# Side-chain replacements in a nanobody designed against thioredoxin

Target, thioredoxin: MAVAVTTDQTFENDTAKGVTLTDFWATWCGPCRMQSPVVEQLSQEMDNVTFNKMDVDQNPNTAQQFGIMSIPTLLVKKDGEVVDSIVGYHSKEQLQKILDQYL

Starting nanobody, numbered sequentially along the chain: DVQLQESGGGLVQAGGSLRLSCAASGSISSFEVVGWWRQAPGKEREFVARIYKDGTIELADSVKGRFTISIDSAENTLALQMNRLKPEDTAVYYCFAASLRMYWGQGTQVTVSS

In silico complex, binder last:
Amino acid sequence: MAVAVTTDQTFENDTAKGVTLTDFWATWCGPCRMQSPVVEQLSQEMDNVTFNKMDVDQNPNTAQQFGIMSIPTLLVKKDGEVVDSIVGYHSKEQLQKILDQYL
Amino acid sequence: DVQLQESGGGLVQAGGSLRLSCAASGSISSFEVVGWWRQAPGKEREFVARIYKDGTIELADSVKGRFTISIDSAENTLALQMNRLKPEDTAVYYCFAASLRMYWGQGTQVTVSS
């Protein structure tokens, strides 16, 4: 599976079912550029998680709505409810371990 | 933590001008991006203008040619010069600054009467 783009307008629907992880990023964020390849790699290894990304420069409302104050942040939802907020860079192994908790 | 404080909002007739200012408790030029967003009644917050640390400026299409964004290094402020204001520009205007952390101001009301 690939990392899908989500927006302020589609986020609720894109994260409504199952376990989802959303990568909140921006082009000016150095650590985000390190985190994004890790999320992409993980998306190809975990079929039971939906992976999204959201550019906060183009989509400011969702980050504000969910109290996301720092990037990179990976927001984890299960069946539409936030279950985790992972702030800062995390390795593939760390993320897989975290996500397994919700499966 | 950085605090952002907007000023300069108010009531103005269509065709008029306002200058918004945003004071930061830290150095405004140290952020990766600074800018202005606005929220009209019943609408979501929308982008107005921003400056990246490398000096690149972006403006929303709806304000190009009318609004100018700038940094005053001596005063440590971000400014938004708004000319030829329209009733559609009525909104609460928010100052935004970010590096790894994102900071928002409390907002300043701009009301443009027809």

All structures and binding outcomes described here were predicted by computation, and none was measured in an experiment.

## Arg101→Gln

The Arg101→Gln design ranked about the same as the starting nanobody, which remained the parent. Both side chains at this CDR3 position only grazed target Met69 and Ser70, so the positive charge appeared to contribute little. A new hydrogen bond from binder Tyr52 to target Asp57 brought no evident benefit.

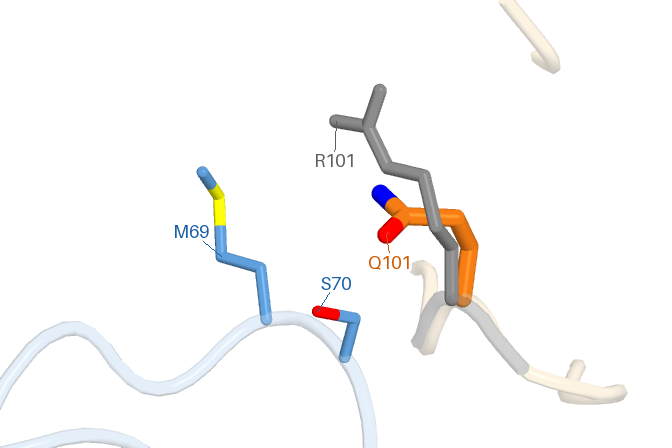
Arg101→Gln beside target Met69 and Ser70, with the old side chain in gray, the new one in orange and target residues in blue. The close-ups each come from a single predicted structure, whose polar contacts are dashed; the text goes by what most predictions agree on, which may be fewer bonds.

## Leu100→Asp

Leu100→Asp in CDR3 left the ranking essentially unchanged and was not kept. Aspartate gave up the leucine's contact with target Pro31 but preserved the main-chain hydrogen bond to target Ile71. That bond requires no particular side chain, which may explain why a charged residue could stand in for a hydrophobic one.

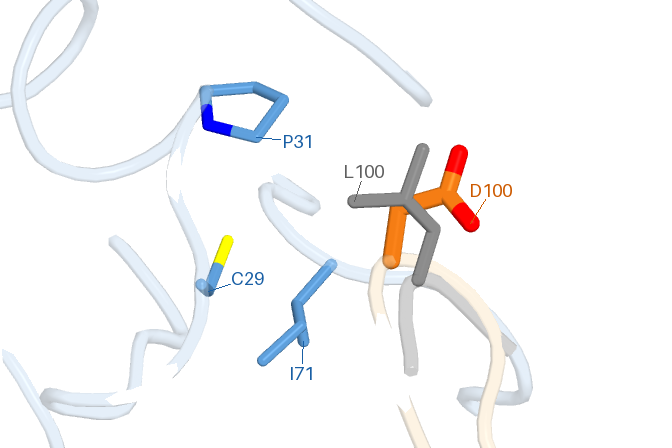
Leu100→Asp with target Cys29, Pro31 and Ile71.

## Ser99→Ala

With Ser99→Ala, also in CDR3, the design ranked level with the parent and was set aside. Serine and alanine each made only glancing contact with target Trp28, suggesting that the hydroxyl group was dispensable.

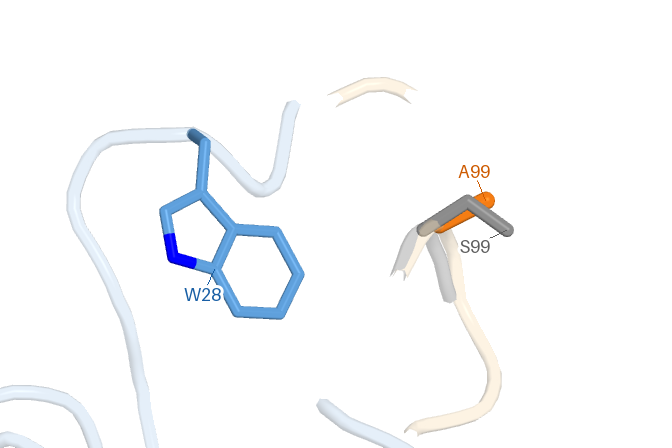
Ser99→Ala near target Trp28.

## Ser99→Leu + Leu100→Gln

Combining Ser99→Leu + Leu100→Gln made no appreciable difference to the ranking, and the parent stood. Despite its size, Leu99 reached target Trp28 no better than serine had. Gln100 retained both the contact with target Pro31 and the backbone bond to target Ile71, its methylene groups presumably substituting for those of leucine's hydrocarbon chain. Binder Met102 lost its contact with target Ile68 at no apparent net cost.

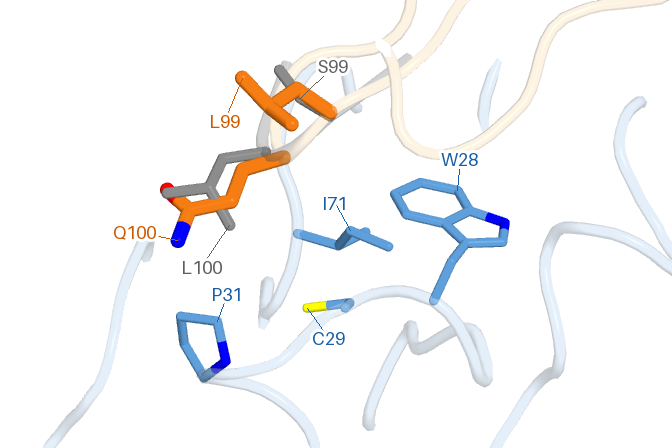
Ser99→Leu + Leu100→Gln with target Trp28, Cys29, Pro31 and Ile71.

## Ser99→Lys

The Ser99→Lys design ranked alongside the parent and did not replace it. Lysine, like serine, merely brushed target Trp28. Small, hydrophobic and charged side chains had now all been tolerated here, as expected of a position that offers the target little surface.

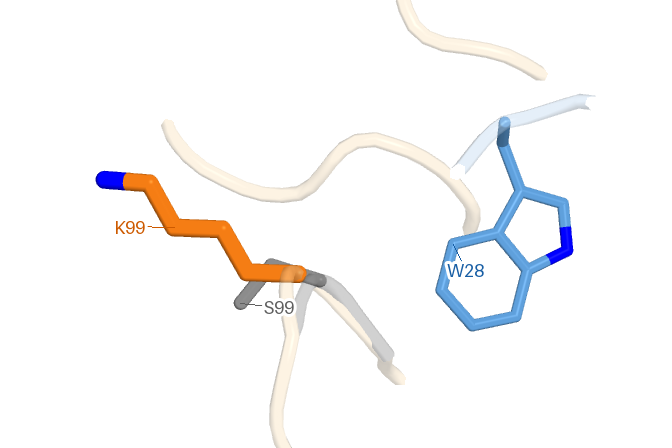
Ser99→Lys near target Trp28.

## Arg101→Asp

Arg101→Asp ranked neither better nor worse, and arginine was retained. Aspartate formed a hydrogen bond to target Ser70, whereas arginine had only skimmed that residue and target Met69. The cost of stripping water from a carboxylate may have offset the new bond.

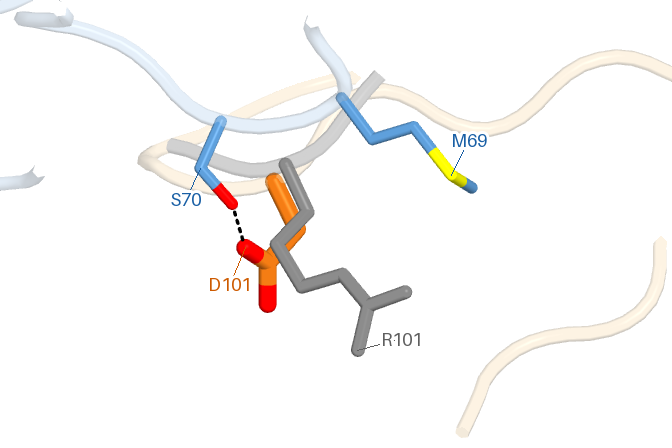
Arg101→Asp with target Met69 and Ser70.

## Arg50→Lys

Arg50→Lys in CDR2 ranked better, and this design became the parent. Arginine had rested against target Asp57 and donated a hydrogen bond to its backbone, whereas lysine formed a salt bridge with its carboxylate. Other contacts appeared as well: binder Trp37 hydrogen-bonded to the backbone of target Asp57, binder Phe96 met target Trp28, and binder Met102 met target Ser70. The more compact cation may have paired with the acid while leaving its backbone available to the framework tryptophan, although the gain could not be traced to any single contact.

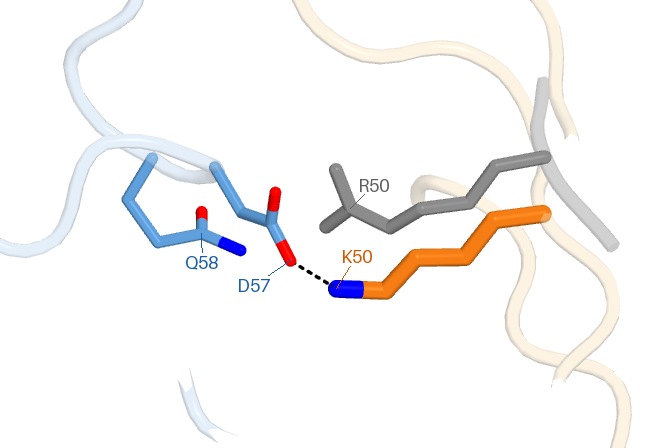
Arg50→Lys with target Asp57 and Gln58.

## Glu32→Val

The CDR1 replacement Glu32→Val ranked worse than the new parent and was dropped. Glutamate and valine both lay against target Trp28, so the contacts did not explain the decline. A short side chain branched at the β-carbon may have suited the loop less well, even though it placed a hydrophobic group beside the aromatic ring.

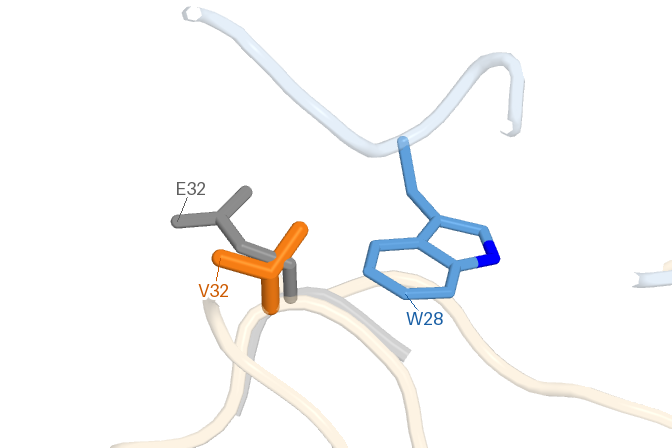
Glu32→Val beside target Trp28.

## Lys50→Arg + Tyr52→Val

The design carrying Lys50→Arg + Tyr52→Val in CDR2 ranked far worse and was discarded. This time arginine maintained the salt bridge with target Asp57. In the parent, Tyr52 had hydrogen-bonded to target Thr27 and leaned on target Trp28, but valine made no lasting contact. Binder Met102 also lost its hold on target Ser70. The return to arginine probably contributed, given the earlier advantage of lysine, but the effects of the two replacements could not be separated.

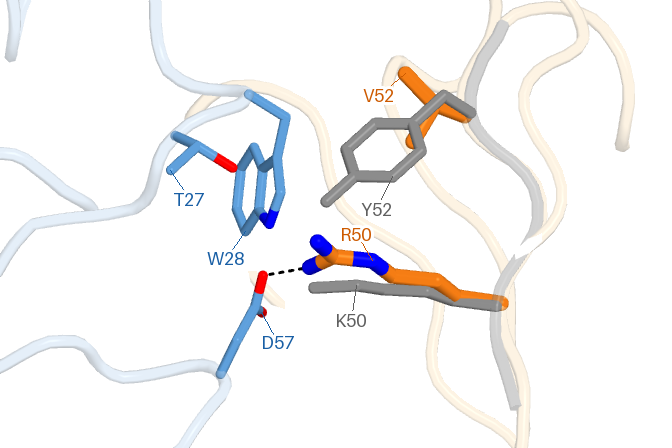
Lys50→Arg + Tyr52→Val with target Thr27, Trp28 and Asp57.

## Ser99→Gly

Ser99→Gly ranked far worse, so serine stayed. It had made only marginal contact with target Trp28, yet the glycine design could not be placed reliably on the target, leaving no new contacts to interpret. Because alanine, leucine and lysine had been tolerated in the earlier parent, a backbone effect seemed likely. Glycine lacks a β-carbon and may have loosened the stretch of CDR3 that pairs with the target's main chain.

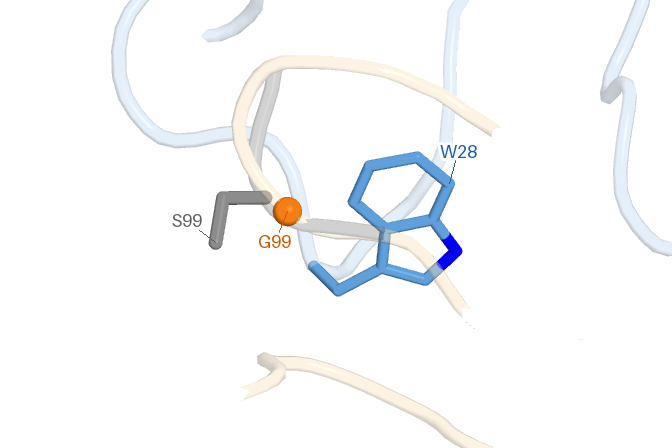
Ser99→Gly with target Trp28.

## Tyr52→Pro

With Tyr52→Pro, the design ranked better and took over as the parent, retaining Lys50. Proline made no persistent contact with the target, giving up the tyrosine's hydrogen bond to target Thr27 and its contact with target Trp28. The contacts therefore did not account for the improvement. One possibility is that the proline ring held CDR2 in a favorable shape. Valine had lost the same interactions, so their loss alone was unlikely to explain the result for Lys50→Arg + Tyr52→Val.

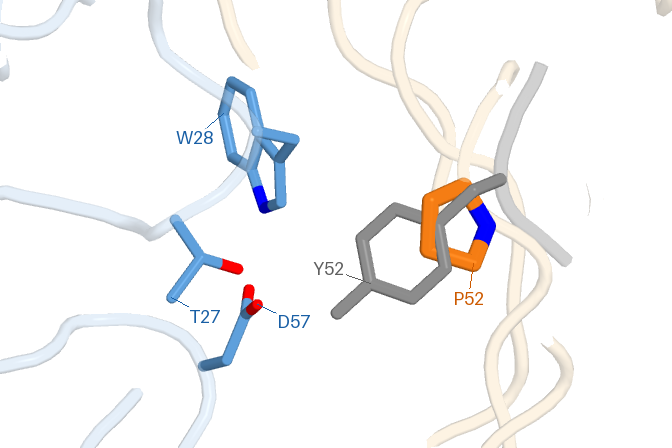
Tyr52→Pro with target Thr27, Trp28 and Asp57.

## Phe96→Leu + Arg101→Thr

The CDR3 pair Phe96→Leu + Arg101→Thr ranked better, and both replacements were carried forward with Lys50 and Pro52. Thr101 formed a hydrogen bond to target Ser70 in place of arginine's faint contacts with target Met69 and Ser70. Leu96 lost the phenylalanine's contact with target Trp28, and binder Glu32 also eased away from that ring.

A neutral hydroxyl is cheaper to remove from water than a carboxylate, which could explain why aspartate had bonded to the same serine without benefit. Neither replacement was tested alone, however, so the gain could have come from either or both.

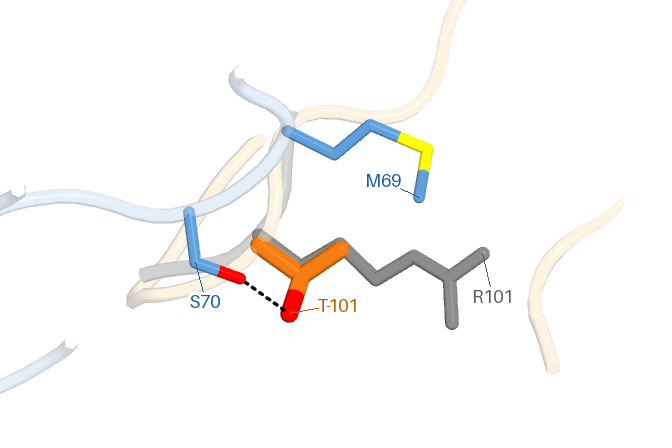
Arg101→Thr with target Met69 and Ser70.

## Asp54→Ser + Glu58→Asp

Asp54→Ser + Glu58→Asp in CDR2 produced a ranking similar to the parent's, and neither replacement was adopted. Binder position 54 had no stable contact with the target before or after. Shortening binder Glu58 by a methylene removed only a slight touch on target Gln58, consistent with both positions lying outside the core of the interface.

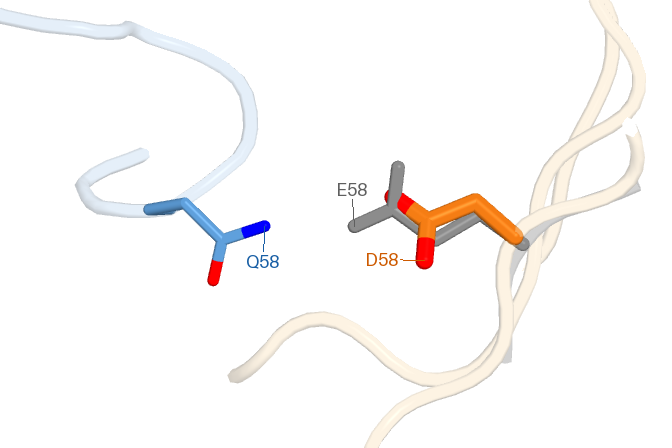
Glu58→Asp near target Gln58.

## Ser99→Gly + Leu100→Asp

The Ser99→Gly + Leu100→Asp design ranked worse and was not kept. Gly99 still grazed target Trp28. Asp100 lost both the leucine's contact with target Pro31 and the main-chain bond to target Ile71, making a backbone hydrogen bond to target Ser70 instead, while binder Thr101 settled against target Met69.

These changes suggested that CDR3 had shifted along the target. Glycine was the likelier cause, since on its own it had been harmful and Asp100 had been neutral, but those single replacements were made in earlier parents.

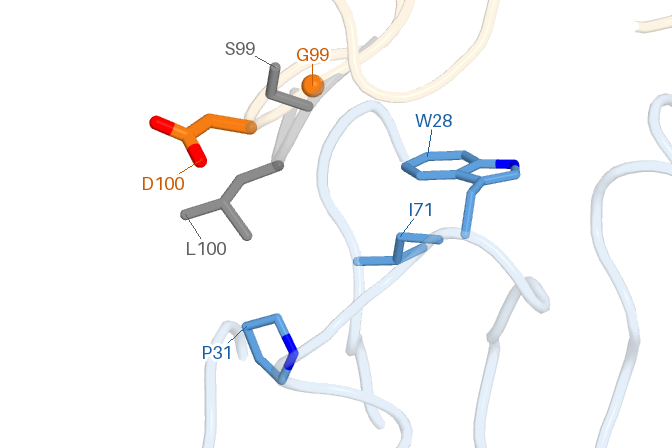
Ser99→Gly + Leu100→Asp with target Trp28, Pro31 and Ile71.

## Val33→Phe

Val33→Phe in CDR1 ranked far worse than the parent and was rejected. Valine had sat directly against target Trp28, whereas the phenylalanine design yielded no dependable model of the complex. The aromatic side chain was probably too large for the space beside the tryptophan.

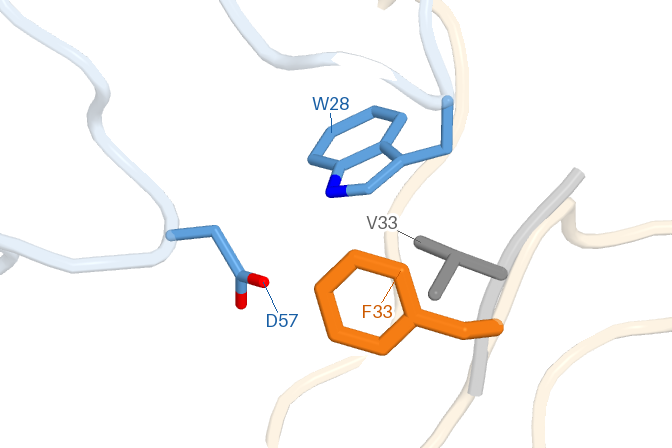
Val33→Phe with target Trp28 and Asp57.

## Glu58→Asp

On its own, Glu58→Asp left the ranking about where it was, and the parent was retained. The shorter acid again lost the light contact with target Gln58, supporting the view that this contact mattered little.

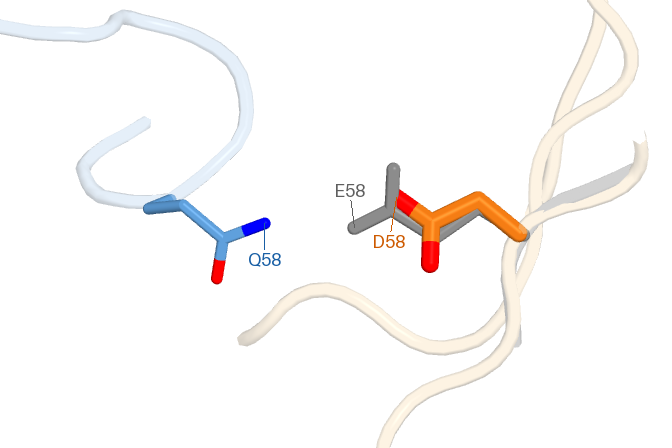
Glu58→Asp beside target Gln58.

## Val33→Ile

The Val33→Ile design ranked worse, and valine was kept. Isoleucine still lay against target Trp28, so no lost contact explained the result. Together with phenylalanine, it suggested a tight limit on size: an extra methylene was unfavorable, and an aromatic ring much more so.

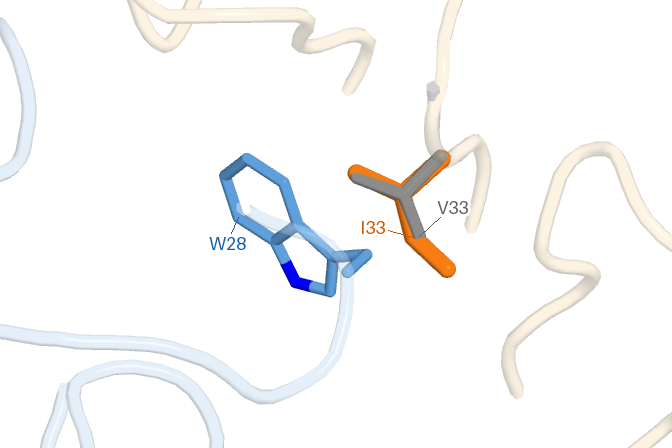
Val33→Ile beside target Trp28.

## Glu32→Met

Glu32→Met ranked on a par with the parent and was not carried forward. Both side chains only skirted target Trp28, and the negative charge appeared unnecessary. Methionine shares glutamate's unbranched stem, which may be why it was tolerated when valine was not, although valine was tested in a parent where this position engaged the tryptophan more closely.

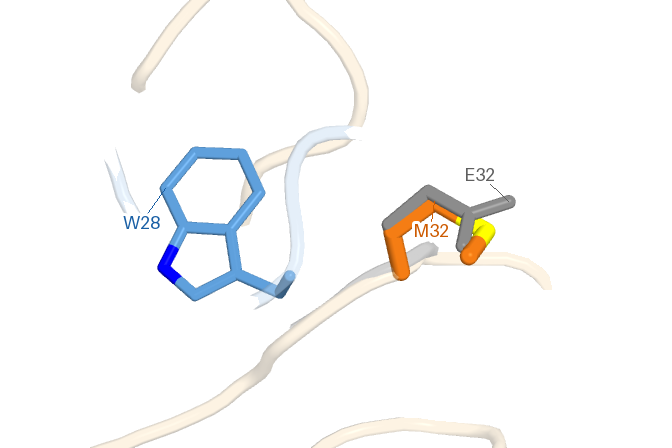
Glu32→Met near target Trp28.

## Asp54→Ser

Asp54→Ser alone had no clear effect on the ranking, and the parent stood. Neither residue engaged the target consistently, so removing this CDR2 charge presumably left the interface undisturbed.

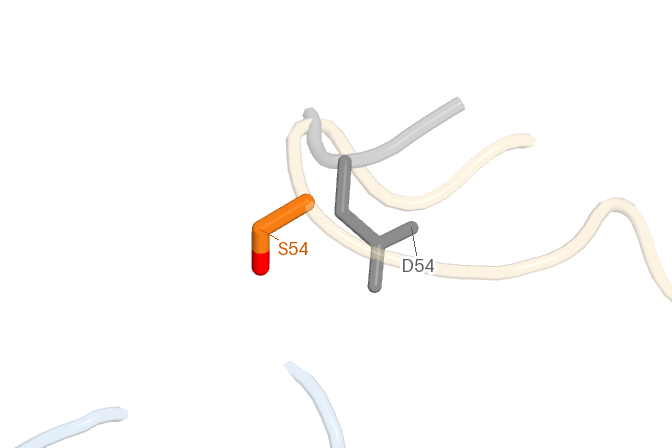
Asp54→Ser, with no target residue near enough to be drawn.

## Arg50→Lys + Tyr52→Pro + Phe96→Leu + Arg101→Thr

The best design overall carried Arg50→Lys + Tyr52→Pro + Phe96→Leu + Arg101→Thr. It ranked far better than the starting nanobody, and its interface was predicted with confidence.

Final nanobody: DVQLQESGGGLVQAGGSLRLSCAASGSISSFEVVGWWRQAPGKEREFVAKIPKDGTIELADSVKGRFTISIDSAENTLALQMNRLKPEDTAVYYCLAASLTMYWGQGTQVTVSS

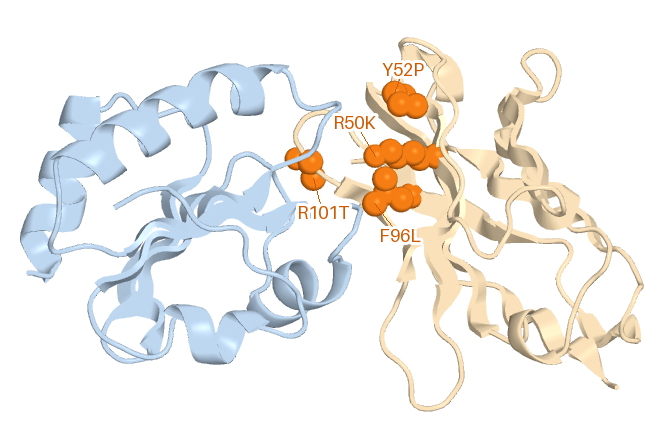
The whole final complex, with the target in pale blue, the binder in pale orange and the side chains that differ from the start as orange spheres.

## What the predictions favored against thioredoxin

The predictions favored a close-fitting, nonpolar surface around target Trp28, supplied in the final design by binder Val33, Ala98 and Met102. Valine was preferred at position 33 over both larger residues tried. More contact with the tryptophan was not necessarily useful, since the designs that gave up binder Tyr52 for proline and Phe96 for leucine ranked better, the latter together with Thr101.

CDR3 paired with the target through main-chain hydrogen bonds, from binder Leu100 to target Ile71 and from binder Met102 to target Met69. Its shape appeared to matter more than the side chains at positions 99 and 100, where every residue tried was tolerated as long as position 99 was not glycine. Leu100 also covered target Pro31, and the small, neutral Thr101 hydrogen-bonded to target Ser70.

At target Asp57, the predictions favored a salt bridge from lysine at binder position 50, with proline nearby at position 52. The framework completed the interface: binder Trp37 lay against target Asp57 and Pro60 and bonded to the aspartate's backbone, while binder Arg45 rested on target Pro60 and Gln64 and made a backbone hydrogen bond to target Asn61. Binder Glu44 also touched that asparagine but remained close to the like charge of target Asp8. These framework residues, like binder Ala98 and Met102, were never replaced, so their side-chain preferences remained untested.

The replacements tried at binder positions 54 and 58 offered no predicted gain. The choices to avoid, according to the predictions, were added bulk at position 33, glycine at 99, valine at 32, and arginine at 50 combined with valine at 52.